# Side-chain replacements in a nanobody against Peptidase M15A

Target, Peptidase M15A: MTRLTDHFTLEELTQSETATRRRIDNTPSPAIVENLTRTAQTLEQVRALLCSRPVLVSSGYRSPALNTAVGGAANSAHMTGLAADFICPGFGSPLEICRKIAASNIPFDQLIQEGTWVHIGLAPGGQKARQQVLTANFGVGGTTYTNGIA

Starting nanobody: EVQLVESGGGVVQPGRSLRLSCAASGFDIDEQLMHWVRQAPGKGLEWIGYIKNRFAIGYNPSLKSLVTISRDDSTNTLYLQMNSLRAEDTAIYYCAKPEYSDPDDGEPYYFKYWGKGTLVTVSS

In silico complex, binder last:
């Protein structure tokens, strides 16, 4: 067990049932571990904002092979350790969580209300954070996005 | 090769329940955005819902009380449970997935892969 921050471990941000079942190596490089530490520090701010309720991470770092296996986009920020998907049922719904984060000063690059989970992403080092806020919509046309939290 | 094969359709009486299956091959359904869609005779497509994982399940609000989506990762199978079936639930039922399940670039993704469908006829 390797702690990145008080409440988040490297194992937690790299674990994957798919990687285990498919025997995919999801070991991050040292550079990715530095990015994951930034992501964990941001998740600590999120946790504090959400009344210190447990933040349950479903996806953090994805190696290129894992990203392909789970159907992730070719340019996913998960592949650089700069994104996390999570819920916090002890606080509230993904909608309520996203509204709280969007109203805060937490320095995210991207925040997406994904309907039943939250995606938060950070800007790469040396790049200005966009503070982009999106809502995913699911329907017969697949997935579409709109600006803002709804 | 990605393949989706629906089964479990047939003729059922109104008020009964039915569970449809979608057997997936060529990929693991774990963490994939798997959807159910239906098409009644002479009507357009109607989205039923999705599942990505046990915490990430969403439904068409008009159908939410009538359906439950689940999956079994060990058999790579998606399920649609339908209760209290009515004549208007007569339709071809499809499972479908987009090419990407977690696009974090904000780009829209259509359903790239579809099953052939399974017919449910609700009739006395």
């Amino acid at each position: 067990m390797t702690r990145l921050t008080d409440h988040f471990t490297l194992e937690e941000l790299t674990q994957s049932e798919t990687a285990t079942r498919r025997r995919i190596d999801n070991t991050p490089s040292p550079a990715i571990v530095e990015n994951l530490t930034r992501t964990a520090q941001t998740l600590e701010q999120v946790r504090a904002l959400l009344c210190s309720r447990p933040v349950l991470v479903s996806s953090g770092y994805r190696s290129p092979a894992l990203n392909t296996a789970v159907g992730g986009a070719a340019n996913s920020a998960h592949m650089t350790g700069l994104a996390a998907d999570f819920i916090c049922p002890g606080f509230g719904s993904p909608l309520e969580i996203c509204r709280k984060i969007a109203a805060s000063n937490i320095p995210f690059d991207q925040l997406i209300q994904e309907g039943t989970w939250v995606h938060i992403g950070l800007a790469p080092g040396g790049q200005k954070a966009r503070q982009q806020v999106l809502t995913a919509n699911f329907g017969v046309g697949g997935t579409t996005y709109t600006n803002g939290i709804a | 090769e990605v393949q989706l094969v629906e089964s479990g359709g047939g003729v059922v009486q109104p008020g009964r329940s039915l569970r449809l299956s979608c057997a997936a091959s060529g990929f693991d359904i774990d963490e994939q955005l798997m959807h159910w869609v239906r098409q009644a005779p002479g009507k357009g497509l109607e989205w039923i819902g999705y599942i990505k994982n046990r915490f990430a399940i969403g439904y068409n609000p008009s159908l939410k009380s009538l359906v439950t989506i689940s999956r079994d990762d060990s058999t790579n199978t998606l399920y649609l449970q339908m209760n209290s079936l009515r004549a208007e639930d007569t339709a071809i039922y499809y499972c479908a997935k987009p090419e990407y399940s977690d696009p974090d670039d904000g780009e829209p993704y259509y359903f790239k892969y579809w099953g052939k469908g399974t017919l449910v006829t609700v009739s006395s």

All structures and outcomes described here were computed predictions, unverified by measurement.

## Round 1: D30Y, H35Y and K52I

Relative to the starting design, D30Y and H35Y in CDR1, with K52I in CDR2, made the predicted interaction far weaker. Binder D30 had hydrogen-bonded to target T18 and formed a salt bridge with target R21, while binder H35 and K52 had rested against target F138 and W117, respectively. The variant could not be placed reliably, leaving the cause unclear, and was dropped.

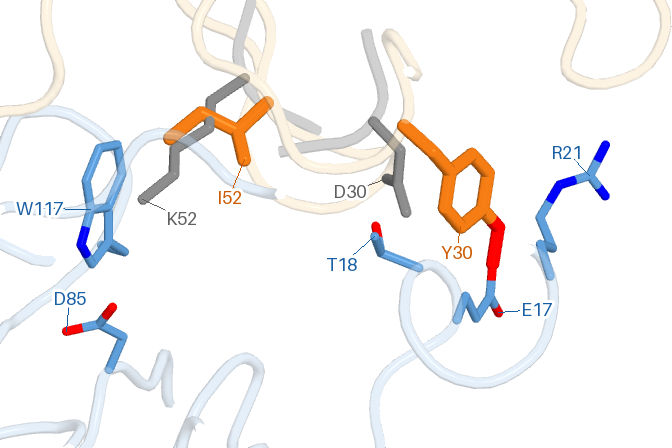
D30Y and K52I near target T18, R21 and W117, with old side chains gray, new ones orange and target residues blue. The close-ups each come from a single predicted structure, whose polar contacts are dashed; a bond that most other predictions lack is treated as absent in the text.

## Round 2: D28N

When the binder took on D28N in CDR1, its predicted engagement was roughly preserved. Asparagine still lay against target R22 but gave up the salt bridge, suggesting that this charge pair contributed little. The replacement was not kept.

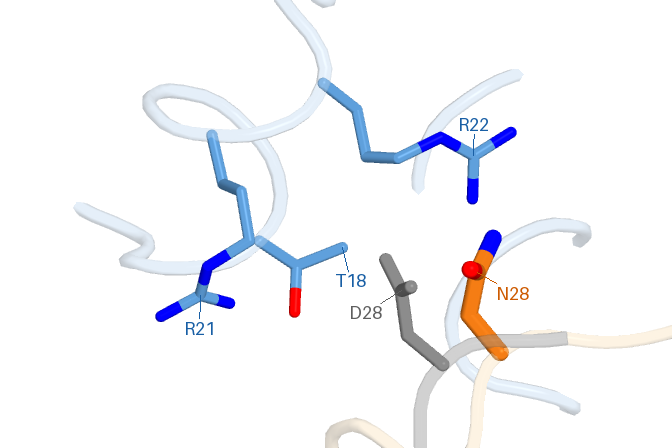
D28N beside target T18, R21 and R22.

## Round 3: D30T, Y50F and G106R

After D30T, Y50F and G106R, one in each CDR, the binder showed a loss in predicted affinity, so the starting design stood. Threonine lost the salt bridge to target R21. Phenylalanine stayed against target W117 and F138 but, lacking a hydroxyl, lost the hydrogen bond to target T116. Arginine only grazed the target. No single replacement could be blamed.

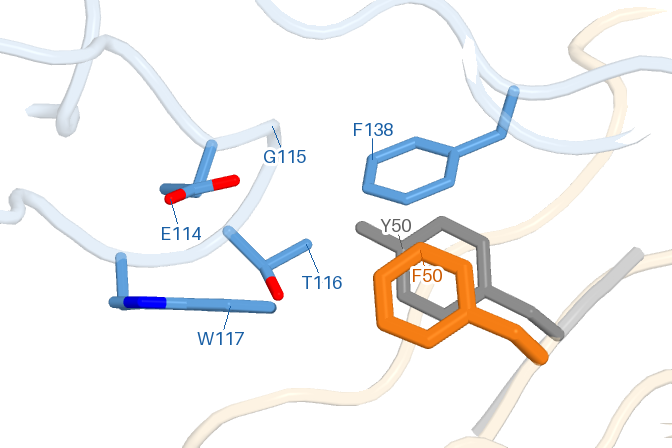
Y50F among target T116, W117 and F138.

## Round 4: I57T, E99D and Y109V

This round introduced I57T in CDR2 with E99D and Y109V in CDR3. Predicted affinity worsened, and none was retained. Binder T57 gained a backbone hydrogen bond to target T116, and binder V109 kept its own to target T143. However, binder S101 lost its bond to target G71, and binder D102 its salt bridge to target R62. The shorter aspartate, which made no stable contact, may have shifted CDR3.

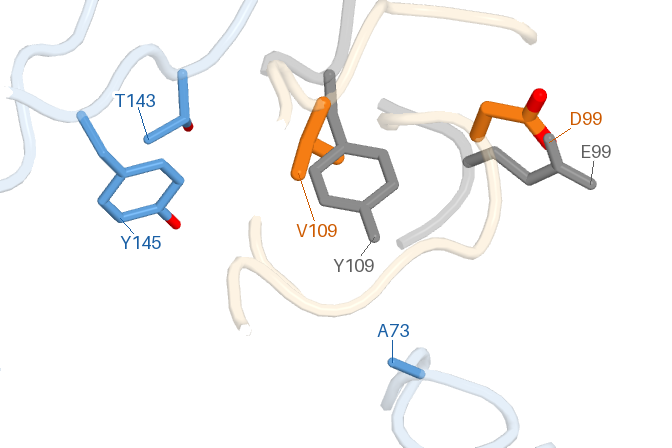
Y109V and E99D with target A73, T143 and Y145.

## Round 5: F55W

Under F55W in CDR2, predicted affinity went up. Phenylalanine had touched target I87, whereas tryptophan also reached target S58, probably because its larger ring covered more surface. Binder K52 also gained a salt bridge to target D85. This became the best design so far.

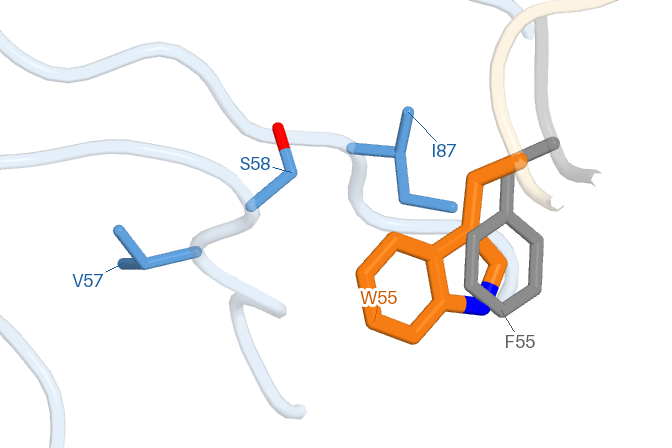
F55W beside target V57, S58 and I87.

## Round 6: S101T, P103A and Y109I

Relative to the best design so far, S101T, P103A and Y109I in CDR3 made the modelled interaction stronger. Threonine added a hydrogen bond to the backbone of target V70, and alanine's backbone bonded to target Y145. Isoleucine kept the backbone bond to target T143 while settling against both that residue and target Y145. Any of these could have helped, and all three were carried forward.

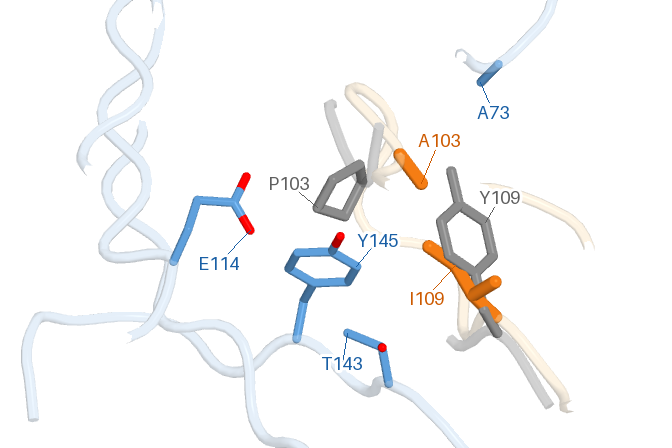
Y109I and P103A near target A73, T143 and Y145.

## Round 7: A56F, D104N and F111Q

Once the binder took on A56F in CDR2 with D104N and F111Q in CDR3, its predicted engagement was enhanced. Alanine had touched only target W117; the new phenylalanine also covered target S58, I87 and T116, apparently taking over from binder W55. Asparagine added a hydrogen bond to the backbone of target N75, and glutamine bonded to the backbone of target V140 and G141. Amides suit exposed backbone because they both donate and accept hydrogen bonds, but the credit could not be divided. All three were kept.

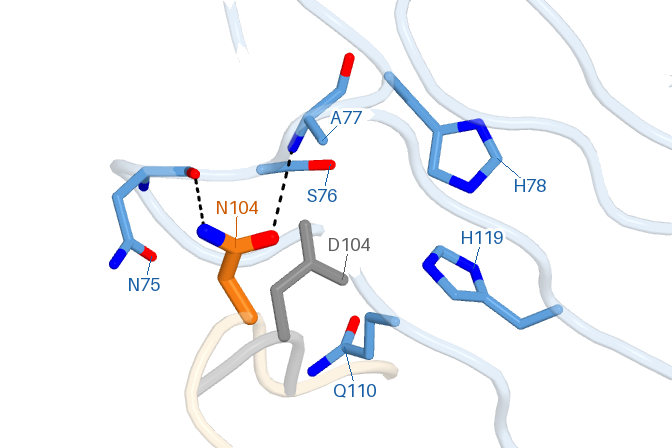
D104N among target N75, S76, A77 and Q110.

## Round 8: I109H

After I109H in CDR3, the binder lost predicted affinity relative to the best design so far. The backbone bond to target T143 survived, but the packing against target T143 and Y145 disappeared. A branched, nonpolar side chain seemed to fit this surface better than a flat ring, and isoleucine stayed.

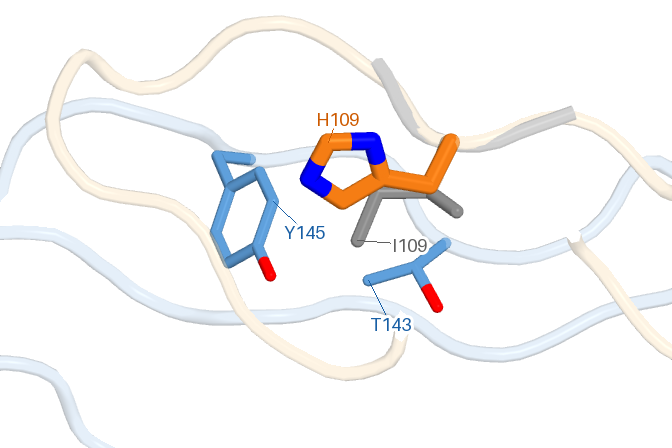
I109H beside target T143 and Y145.

## Round 9: R54Y, D102I and Q111Y

Next came R54Y in CDR2 with D102I and Q111Y in CDR3. Predicted affinity worsened sharply, and the set was discarded. Binder R54 and D102 had formed salt bridges with target E17 and R62, respectively, and binder Q111 had bonded to the target's backbone. Removing those charges and the amide may have been costly, but no dependable arrangement emerged to show it.

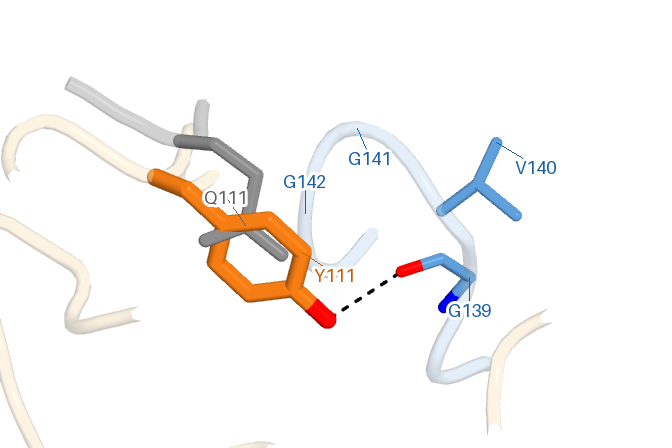
Q111Y beside target G139, V140, G141 and G142.

## Round 10: Q32M, Y50V and N104L

Under Q32M, Y50V and N104L, one in each CDR, computed affinity went down. Methionine traded a hydrogen bond to target A69 for packing against target V70 and G71. Valine lost target T116 and W117, and leucine lost the hydrogen bonds to target N75, A77 and Q110. Nonpolar contact apparently could not make up for these losses, and none was adopted.

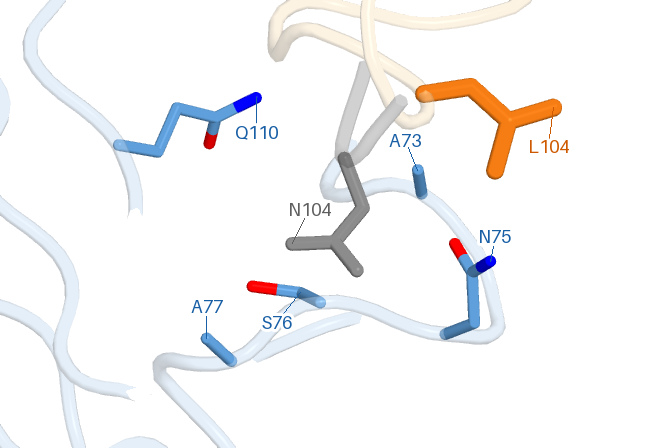
N104L near target N75, S76, A77 and Q110.

## Round 11: I57M, I109V and Y110D

Compared with the best design so far, I57M in CDR2 with I109V and Y110D in CDR3 weakened the predicted interaction and were set aside. Binder positions 57 and 110 only brushed the target before and after. Valine, one carbon smaller than isoleucine, lost the packing against target T143 and Y145, a plausible cause that echoed round 8.

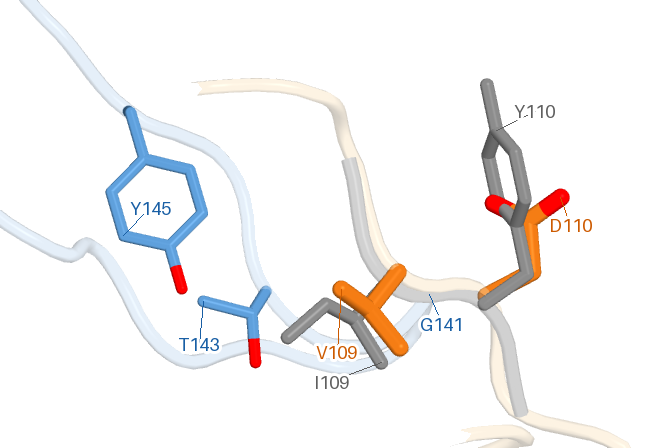
I109V and Y110D with target G141, T143 and Y145.

## Round 12: D30H, H35I and D105W

When the binder took on D30H and H35I in CDR1 with D105W in CDR3, its expected engagement was severely impaired. Binder D105 had hydrogen-bonded to target N75 and paired with the charge of target R130, which tryptophan could not do. The other two had touched target T18, R21 and F138. Without a credible modelled complex, the cause stayed unresolved, and the variant was dropped.

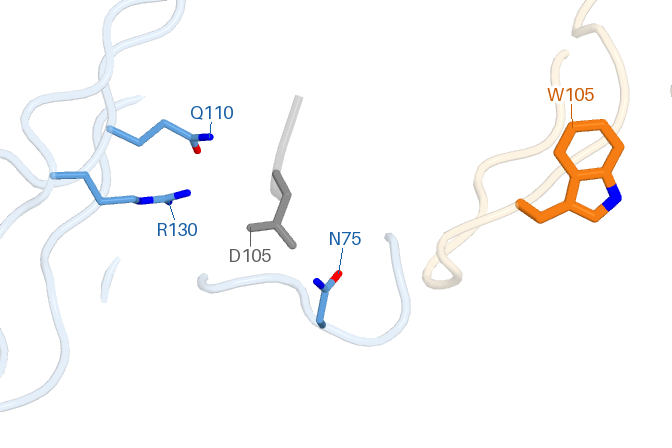
D105W laid onto the earlier design's pose, near target N75, Q110 and R130.

## Round 13: Q111W

After Q111W in CDR3, the binder showed a large loss in predicted affinity. Tryptophan spread across target G139 to G142 but lost glutamine's hydrogen bond to the backbone of target V140. Binder L33, V37 and W47 also lost contacts along target F138 to V140, suggesting that the bulky ring pushed this loop away. Glutamine stayed.

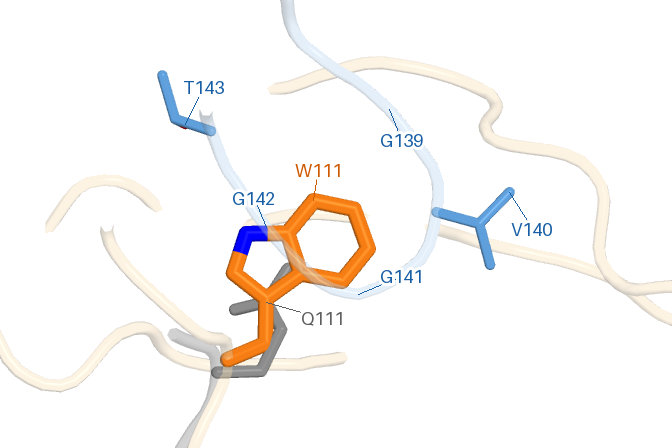
Q111W against the target stretch from G139 to T143.

## Round 14: R54T, N104I and Q111T

This round combined R54T in CDR2 with N104I and Q111T in CDR3. Predicted affinity fell steeply, and none was kept. Binder T54 lost the salt bridge to target E17, and binder I104 touched target A73, N75 and S76 without hydrogen bonding. Binder T111 still bonded to the target's backbone, so the other two replacements seemed likelier causes.

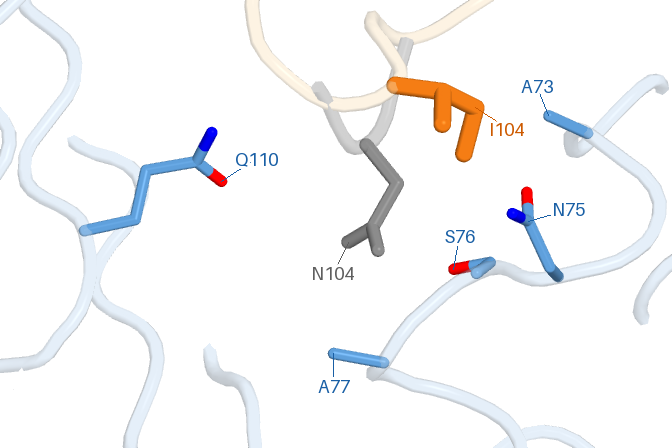
N104I among target A73, N75, S76 and A77.

## Round 15: A103F, E107R and Q111L

Under A103F, E107R and Q111L in CDR3, modelled affinity went down, and the set was rejected. Phenylalanine touched target A73 instead of target Y145, while arginine remained peripheral. Leucine lay against target V140 and G142 without glutamine's hydrogen bonds, which may have contributed to the decline.

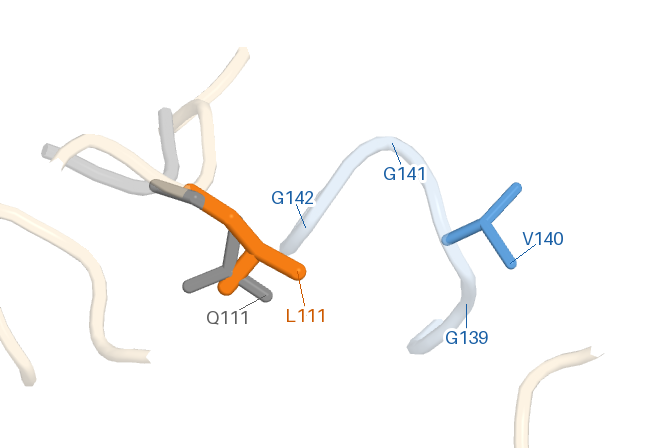
Q111L beside target G139, V140, G141 and G142.

## Round 16: D30L

Relative to the best design so far, D30L in CDR1 left the predicted interaction about the same. Leucine exchanged the polar bonds to target T18 and R21 for packing against target E17 and R21. Binder E31 gained hydrogen bonds to target S16 and T18, perhaps compensating. The replacement was not kept.

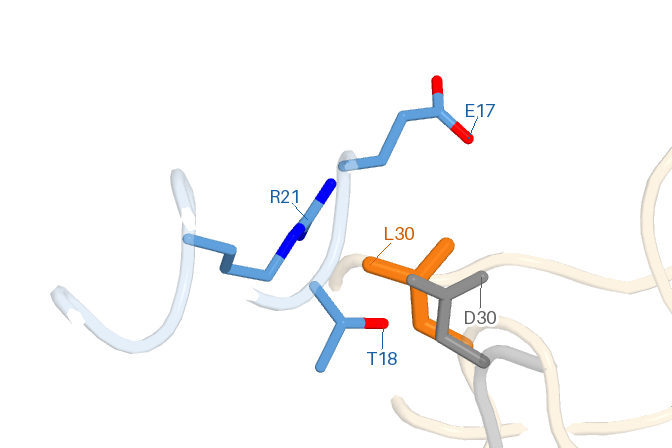
D30L near target E17, T18 and R21.

## The resulting design

The overall best design came from round 7. It carried F55W, A56F, S101T, P103A, D104N, Y109I and F111Q, and was predicted to bind far better than the start, with a confidently modelled interface.

Final sequence: EVQLVESGGGVVQPGRSLRLSCAASGFDIDEQLMHWVRQAPGKGLEWIGYIKNRWFIGYNPSLKSLVTISRDDSTNTLYLQMNSLRAEDTAIYYCAKPEYTDANDGEPIYQKYWGKGTLVTVSS

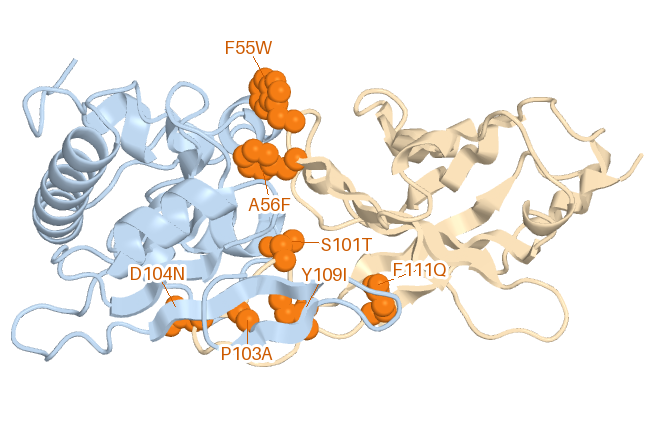
The whole final complex, with the target pale blue, the binder pale orange and side chains that differ from the start as orange spheres.

## What this target wanted from a binder

The predictions favored fitted nonpolar packing in some places and hydrogen bonds to exposed target backbone in others. Single replacements supported tryptophan over phenylalanine at binder position 55, isoleucine over histidine at 109, and glutamine over tryptophan at 111. Grouped replacements suggested an aromatic ring at binder position 56, threonine at 101, a small side chain at 103 and an amide at 104.

The favored binder also kept L33, H35, V37, L45, W47 and Y50 around target F138 to V140. Its charged R54, D102 and D105 faced target E17, R62 and R130, although none was tested alone. The charges at binder positions 28 and 30 appeared individually dispensable.

The predictions disfavored great bulk at binder position 111 and lost packing at 109, along with combinations that made 104 nonpolar or replaced H35 or Y50.